Q: One leucine, on a loop of an RNA methyltransferase from Gammaproteobacteria, is ringed by side chains of a minibinder.

The methyltransferase is the target: MTQPEGFSCIGLINPKSPENVGAIMRAAGCYGVASVFYTGTRYDRAKQFVTDTKRVSDHIPLIGVERLQDVLPLGCVPVAVEMVEGAVELPRYRHPRRAFYIFGSEDEQLAKTREIREWCRDVVYIPTIGCMNLAASVNVVLYDRLAKGNRMQE

The binder starts as: MRARLDAVFEEDLKGLTEEQQRRVRKFHRIFVRKMEQVAREDAGDPARAARQHSALIEWLRRWANPNE

Co-folded model of the target and the binder:
Amino acid sequence: MTQPEGFSCIGLINPKSPENVGAIMRAAGCYGVASVFYTGTRYDRAKQFVTDTKRVSDHIPLIGVERLQDVLPLGCVPVAVEMVEGAVELPRYRHPRRAFYIFGSEDEQLAKTREIREWCRDVVYIPTIGCMNLAASVNVVLYDRLAKGNRMQE
Amino acid sequence: MRARLDAVFEEDLKGLTEEQQRRVRKFHRIFVRKMEQVAREDAGDPARAARQHSALIEWLRRWANPNE
């Protein structure tokens, strides 16, 4: 099998909604994302009450971890996706060839997890008027990466 | 299955710095726990368990190989 060009994985800070995680796993399958990691306990508790979400993608690891920093792949650039001062707007961003995209939770911003944002090499934001749903944000970033495939860095 | 993970893990350690090796070993423990969890949770669906185990093995190779 031919290996897709580049490497990406996703980190989710304390996600809540099995519906959002399920949509993210479907996007991961569509874009060839290698794995999805998450922190916190809210998703683990909520998924006990939803019987079908585990079937969204059986080919992409979905792994709960204590800290996203512990699972950064070798040579991978951690990229925070958050609307904060100094962030690069997504249309102008050149994606790393190996990227670990980190998204905050549905009801909390990465600003509350300052340690993670400061650990990331890059911070990007999606330049929209209003707040975007978590799963939608993942899809937008992944499609932007796909569309720019011949202009990746590193 | 565990032996296959150990073989991939050992091959990927060659040429890494001590800090990189520490990160890979910590990560390997996380993967082994996930593999065991899949085996327990999907005991009634061995085809699904096999697919998830294959995905984890392939992912570990890509995780540890920064130049591919």

How do they meet?

A: That leucine is target Leu74, touched by binder Leu16, Gln20, Arg23, Val24, Trp63 and Pro66. The binder's second and third helices also cover target Phe37, Pro61, Ile63 and Val71. All structures and mutation effects here are computed predictions, not measurements. Each trial mutates the binder and is compared with the best design so far, and only improvements carry forward.

Q: What happens with p.Arg51Lys, p.Asn65Tyr and p.Pro66Tyr?

A: Arg51, in helix 3, forms a salt bridge with target Asp58. In the tail, Asn65's backbone hydrogen-bonds to target Arg98, and Pro66 touches target Leu74. The trio underperforms in silico. No reliable pose emerges, so contacts cannot explain why.

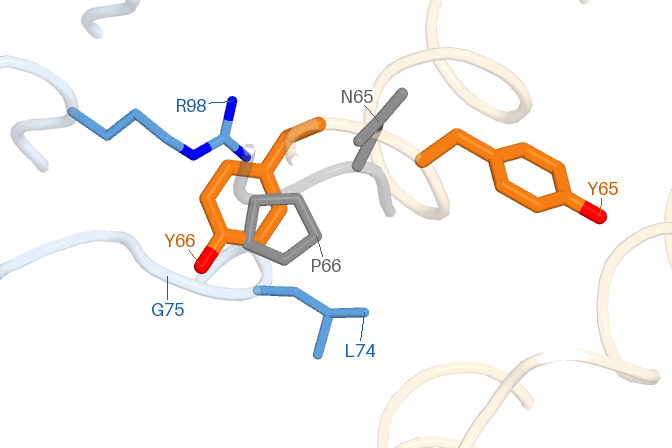
Binder p.Pro66Tyr and p.Asn65Tyr, old side chains gray and new orange, with target Leu74, Gly75 and Arg98 in blue. The close-ups each come from a single predicted structure, whose polar contacts are dashed; only those that persist from model to model count as bonds in the text.

Q: And p.Glu41Phe, p.Arg62Lys and p.Pro66Arg?

A: Glu41, in helix 2, has no steady partner. Arg62, in helix 3, touches target Phe7 and hydrogen-bonds with target Gly6 and Arg98, while Pro66 meets target Leu74. The set is predicted to destabilize the complex greatly. The binder's placement becomes uncertain, and no single mutation can be blamed.

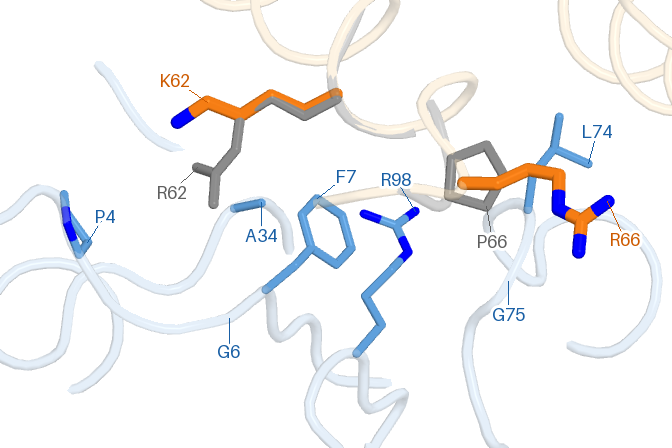
Binder p.Arg62Lys and p.Pro66Arg with target Gly6, Phe7, Leu74 and Arg98.

Q: What about p.Lys34Asp with p.Trp63Ile?

A: Lys34, in helix 2, bonds to target Leu62's backbone and touches Ile63 beside it. Binder Trp63, in helix 3, spans target Val71 through Leu74. The modelled interaction gets weaker. Asp34 gains a salt bridge to target Arg55, but the new isoleucine reaches only target Pro73, so lost loop coverage may be the cost.

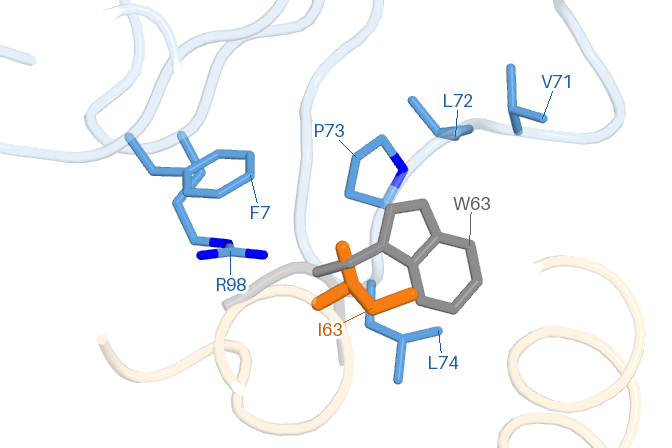
Binder p.Trp63Ile with target Val71, Leu72, Pro73 and Leu74.

Q: And p.Arg62Glu alone?

A: This replaces the arginine lying against target Phe7 and bonding to target Gly6's backbone. It is predicted to diminish binding. There is no dependable pose, but glutamate's inability to donate that hydrogen bond may matter.

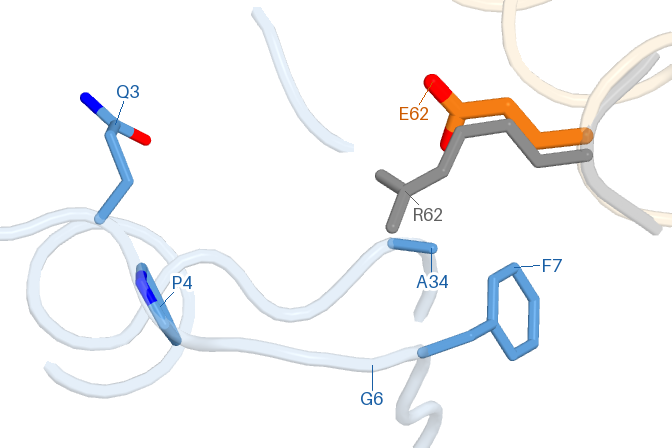
Binder p.Arg62Glu with target Gly6 and Phe7.

Q: How do p.Arg23Tyr, p.Trp63Met and p.Pro66Trp fare?

A: All three original residues touch target Leu74, and Arg23, in helix 2, also bonds to target Leu72's backbone. Predicted binding is about unchanged. Tyr23 bonds to target Val71's backbone, Met63 reaches target Phe7, Cys9, Phe37 and Pro73, and Trp66 finds no lasting partner. Gains may offset losses around target Leu74.

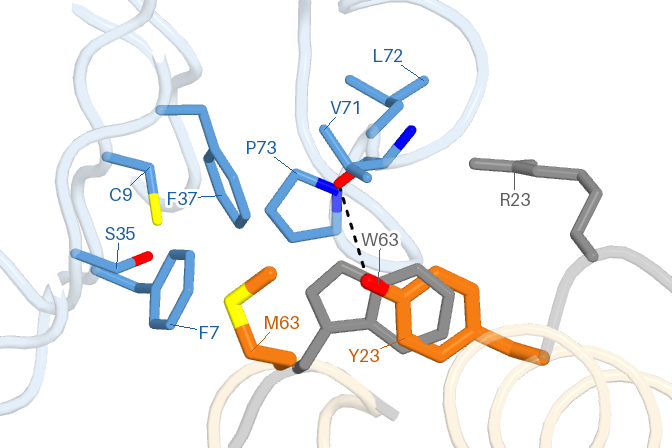
Binder p.Trp63Met and p.Arg23Tyr with target Phe7, Phe37, Val71 and Pro73.

Q: What do p.Phe31Leu and p.Glu41Asp do?

A: Neither original residue, both in helix 2, contacts the target steadily. The pair outperforms in silico and carries forward. Leu31 only grazes target Ile63, and Asp41 target Lys54, which hardly explains the gain.

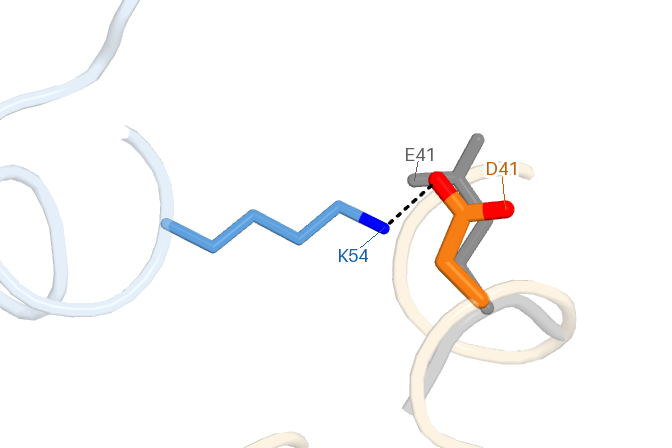
Binder p.Glu41Asp with target Lys54.

Q: And p.Lys34Trp, p.Asp41Tyr and p.Glu58Tyr?

A: Lys34 holds target Leu62 and Ile63, Asp41 skims target Lys54, and Glu58, in helix 3, has no regular contact. The modelled interaction gets much weaker. Without a trustworthy pose, crowding by three aromatic side chains is only a guess.

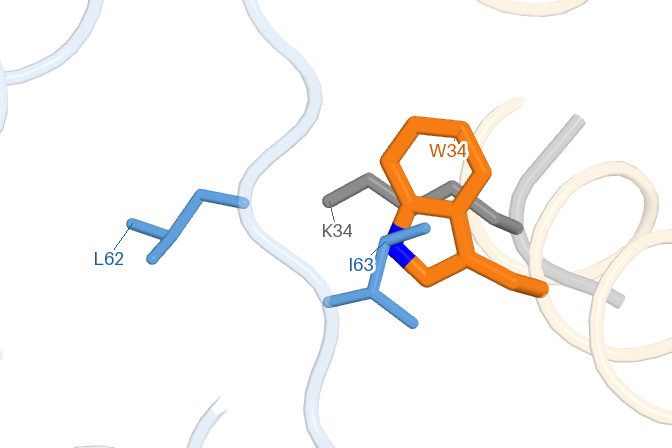
Binder p.Lys34Trp with target Leu62 and Ile63.

Q: What about p.Gln20Glu?

A: Gln20, in helix 2, rests against target Leu74. The variant performs about equally in silico. Glutamate keeps that contact, suggesting that shape matters more than charge here.

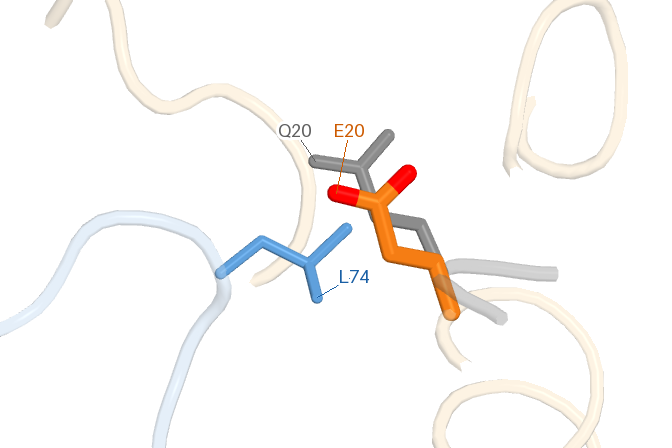
Binder p.Gln20Glu with target Leu74.

Q: What comes of p.Asp12Val, p.Arg48Glu and p.Gln52Arg?

A: Asp12, in helix 1, has no steady target contact. In helix 3, Arg48 touches target Lys54 and Arg55 and forms a salt bridge with target Asp58, which Gln52 brushes. The set is predicted to boost binding greatly and is kept. The contacts don't explain this: Val12 stays unengaged, while Glu48 and Arg52 sit near like charges, target Asp58 and Arg55 respectively.

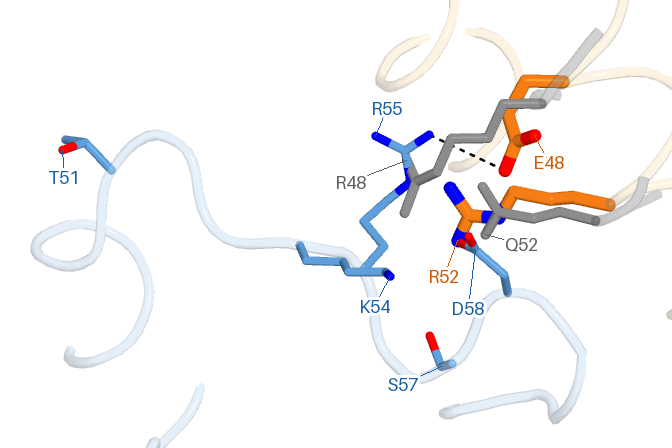
Binder p.Arg48Glu and p.Gln52Arg with target Lys54, Arg55 and Asp58.

Q: And p.Leu56Ala?

A: Leu56, in helix 3, presses against target Pro61. The mutation is predicted to destabilize the complex severely. Alanine makes no steady contact, probably being too short to reach this nonpolar patch.

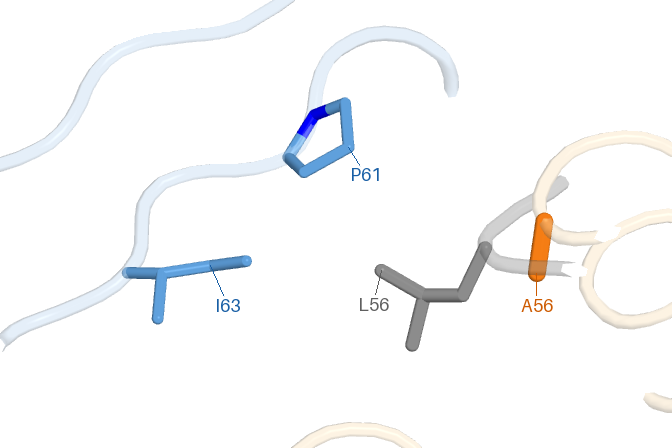
Binder p.Leu56Ala with target Pro61 and Ile63.

Q: How about p.Arg23Tyr, p.Val24Phe and p.Ala64Ile?

A: Arg23 and Val24 touch target Leu74 from helix 2, and Ala64 grazes it from helix 3. This trial underperforms badly in silico. Tyr23 bonds along the backbone of target Asp70 to Leu72 and Ile64 still grazes the target's Leu74, but binder positions 16, 20, 23 and 24 all lose it. The added bulk may disrupt that cluster.

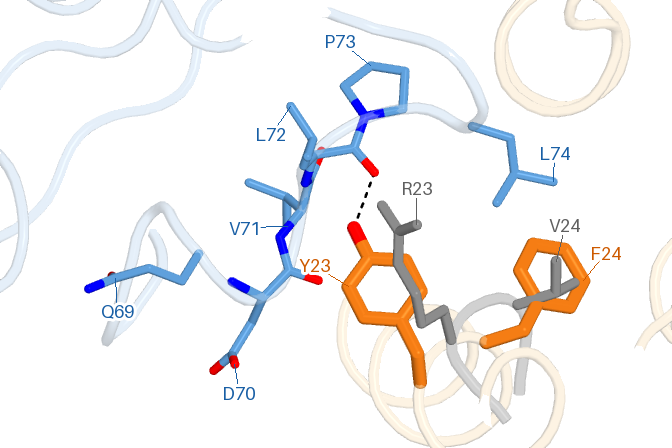
Binder p.Arg23Tyr and p.Val24Phe with target Asp70, Val71, Leu72 and Leu74.

Q: What does p.Ala64Gly do?

A: It removes a methyl group at the edge of target Leu74. The modelled interaction gets weaker. The faint contact persists, so glycine's poor helix propensity is a likelier cause.

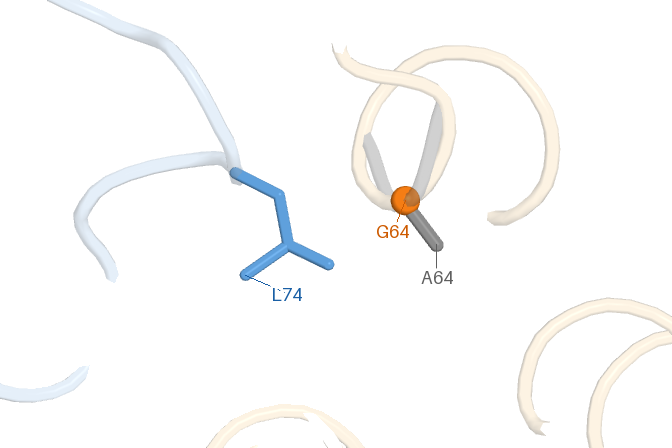
Binder p.Ala64Gly with target Leu74.

Q: And p.Ala64Phe?

A: The same lightly touching alanine becomes aromatic. This is predicted to diminish binding sharply. Phe64 settles against target Leu74 while binder Leu16, Gln20 and Arg23 lose it, so the ring seems to displace several useful contacts.

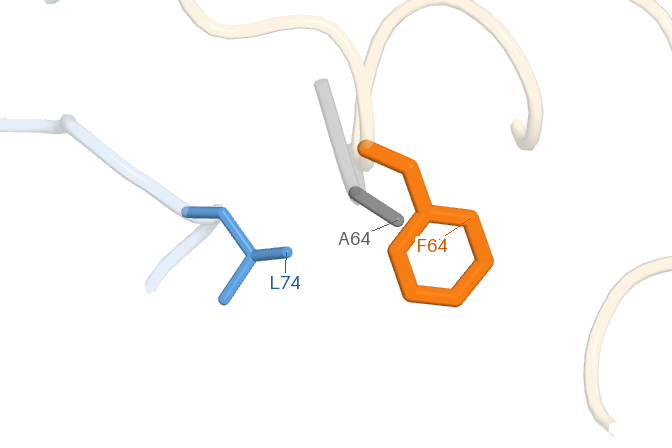
Binder p.Ala64Phe with target Leu74.

Q: What about p.Arg23Lys, p.Lys34Thr and p.Glu48Asp?

A: Arg23 and Lys34 bond to the backbones of target Leu72 and Leu62 respectively, and Glu48 lies near target Asp58. The combination underperforms in silico. Lys23 and Thr34 keep their packing but lose both hydrogen bonds, a plausible cause. Asp48 still faces a like charge.

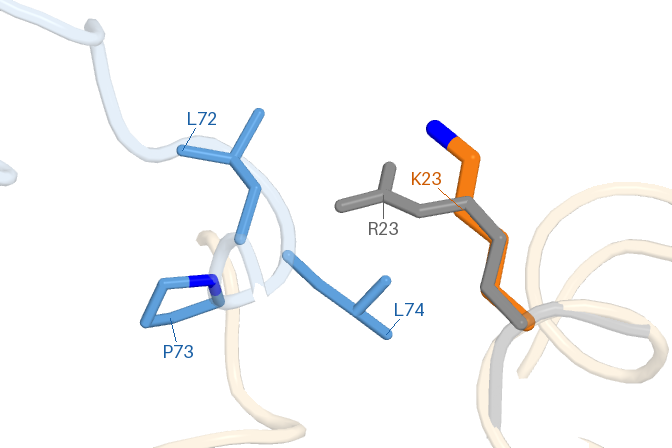
Binder p.Arg23Lys with target Leu72, Pro73 and Leu74.

Q: And p.Val24Ala, p.Arg51Leu and p.Leu56Glu?

A: Val24 meets target Leu74, Arg51 now skims target His59, and Leu56 covers target Pro61. These mutations are predicted to destabilize the complex. Ala24 loses its contact, Leu51 brushes target Asp58, and Glu56 shifts to target Ile63. Reduced nonpolar packing may be responsible.

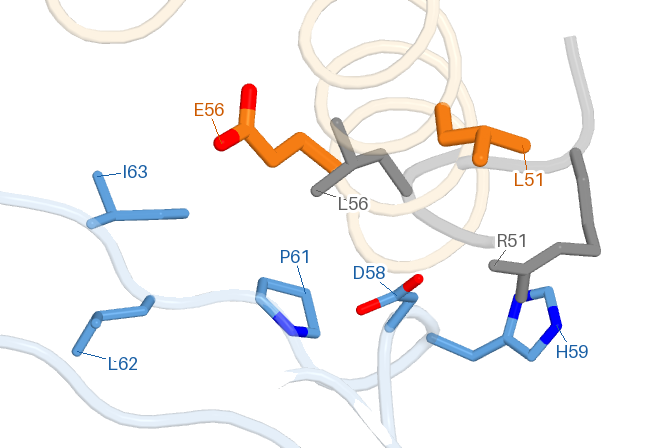
Binder p.Leu56Glu and p.Arg51Leu with target Asp58, His59, Pro61 and Ile63.

Q: How do p.Lys34Ser, p.Glu48Lys and p.Ala64Phe fare?

A: Lys34 bonds to target Leu62, Glu48 neighbours target Asp58, and Ala64 borders target Leu74. The modelled interaction gets far weaker. Ser34 loses the hydrogen bond, Lys48 hardly reaches target Asp58, and Phe64 takes over target Leu74 from binder Gln20 and Arg23. Given its effect alone, Phe64 could account for the drop.

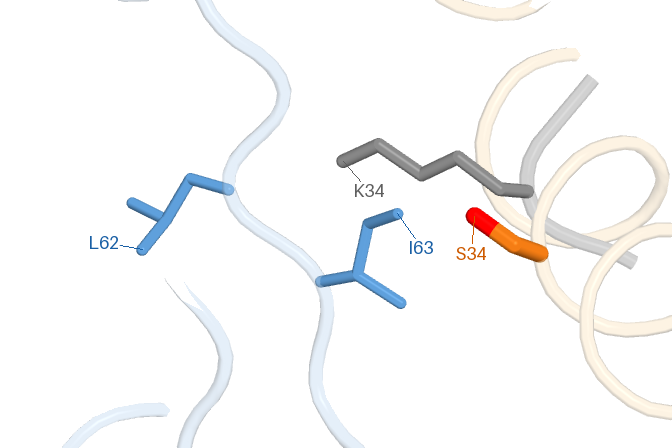
Binder p.Lys34Ser with target Leu62 and Ile63.

Q: What about p.Lys34Ile with p.Asn67Gln?

A: Lys34 engages target Leu62 and Ile63, while Asn67, in the tail, grazes target Arg97. The pair is predicted to diminish binding greatly. Ile34 keeps the packing without the hydrogen bond, and Gln67 has no steady partner. The missing bond is a suspect, though no trial isolates it.

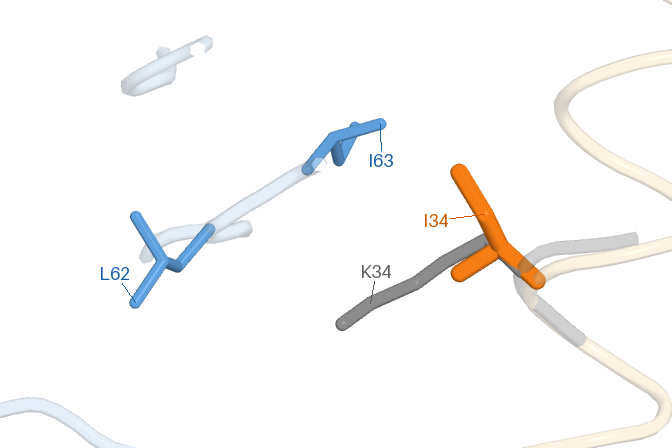
Binder p.Lys34Ile with target Leu62 and Ile63.

Q: And p.Trp59Leu?

A: Trp59, in helix 3, lies against target Ala34, Ser35, Phe37 and Pro61, hydrogen-bonding to the first two. The mutation is predicted to stabilize the complex greatly and is kept. Leucine gives up those bonds and target Phe37 but retains the other packing, and binder Ala55 now reaches target Pro61. A smaller side chain may let the helix sit closer.

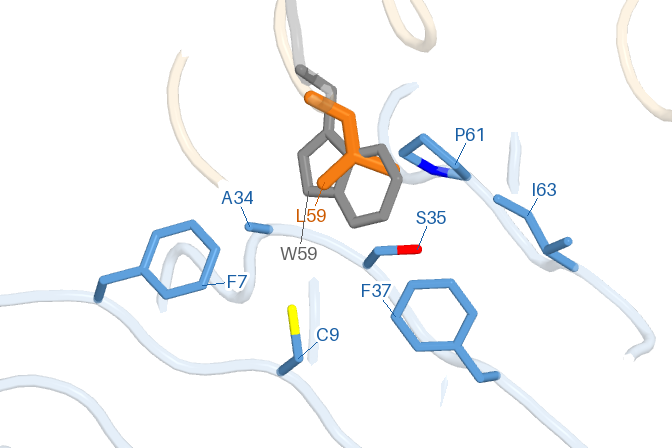
Binder p.Trp59Leu with target Ala34, Ser35, Phe37 and Pro61.

Q: What happens with p.Ile30Trp, p.Trp63Ser and p.Ala64Trp?

A: Ile30, in helix 2, lightly touches target Ile63, Val65, Asp70 and Val71. Binder Trp63 spans target Val71 through Leu74, and Ala64 brushes that leucine. The modelled interaction stays about level. Trp30 covers target Gly64 to Glu66 and Val71, Ser63 keeps target Pro73, and Trp64 covers target Pro73 and Leu74. This may compensate for binder Leu16, Arg23 and Val24 losing target Leu74.

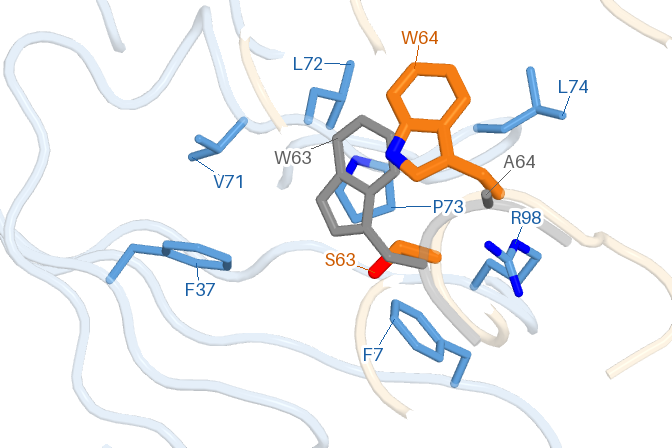
Binder p.Trp63Ser and p.Ala64Trp with target Val71, Pro73, Leu74 and Arg98.

Q: Which design is best overall?

A: The one carrying p.Asp12Val, p.Phe31Leu, p.Glu41Asp, p.Arg48Glu, p.Gln52Arg and p.Trp59Leu. It far outperforms the start in silico, and its interface is confidently predicted.

Its sequence is: MRARLDAVFEEVLKGLTEEQQRRVRKFHRILVRKMEQVARDDAGDPAEAARRHSALIELLRRWANPNE

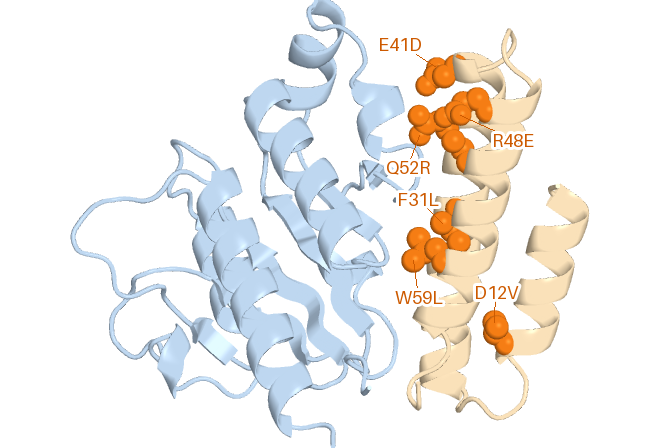
The final complex, target pale blue and binder pale orange, with side chains that differ from the start as orange spheres.

Q: What does this target want from a binder?

A: The predictions favor surrounding target Leu74 with binder Leu16, Gln20, Arg23, Val24, Trp63 and Pro66, with glutamate tolerated at 20. Alanine suits position 64, where glycine and phenylalanine are best avoided; tryptophan there breaks even alongside Ser63 and Trp30.

Over target Pro61, they favor leucine at binder positions 56 and 59, with alanine apparently too small at the first and tryptophan too large at the second. They also favor keeping long, basic side chains at binder Arg23 and Lys34, which bond to the target's backbone, and at Arg62, beside target Phe7, where glutamate underperforms. Every variant replacing Lys34 underperforms too, though always with other mutations present.

Binder Phe27, on target Phe37 and Val71, and binder Lys26, paired with target Asp70, belong to the interface but go untested. The mutations kept at 12, 31, 41, 48 and 52 are favored only as groups, for reasons the contacts leave open.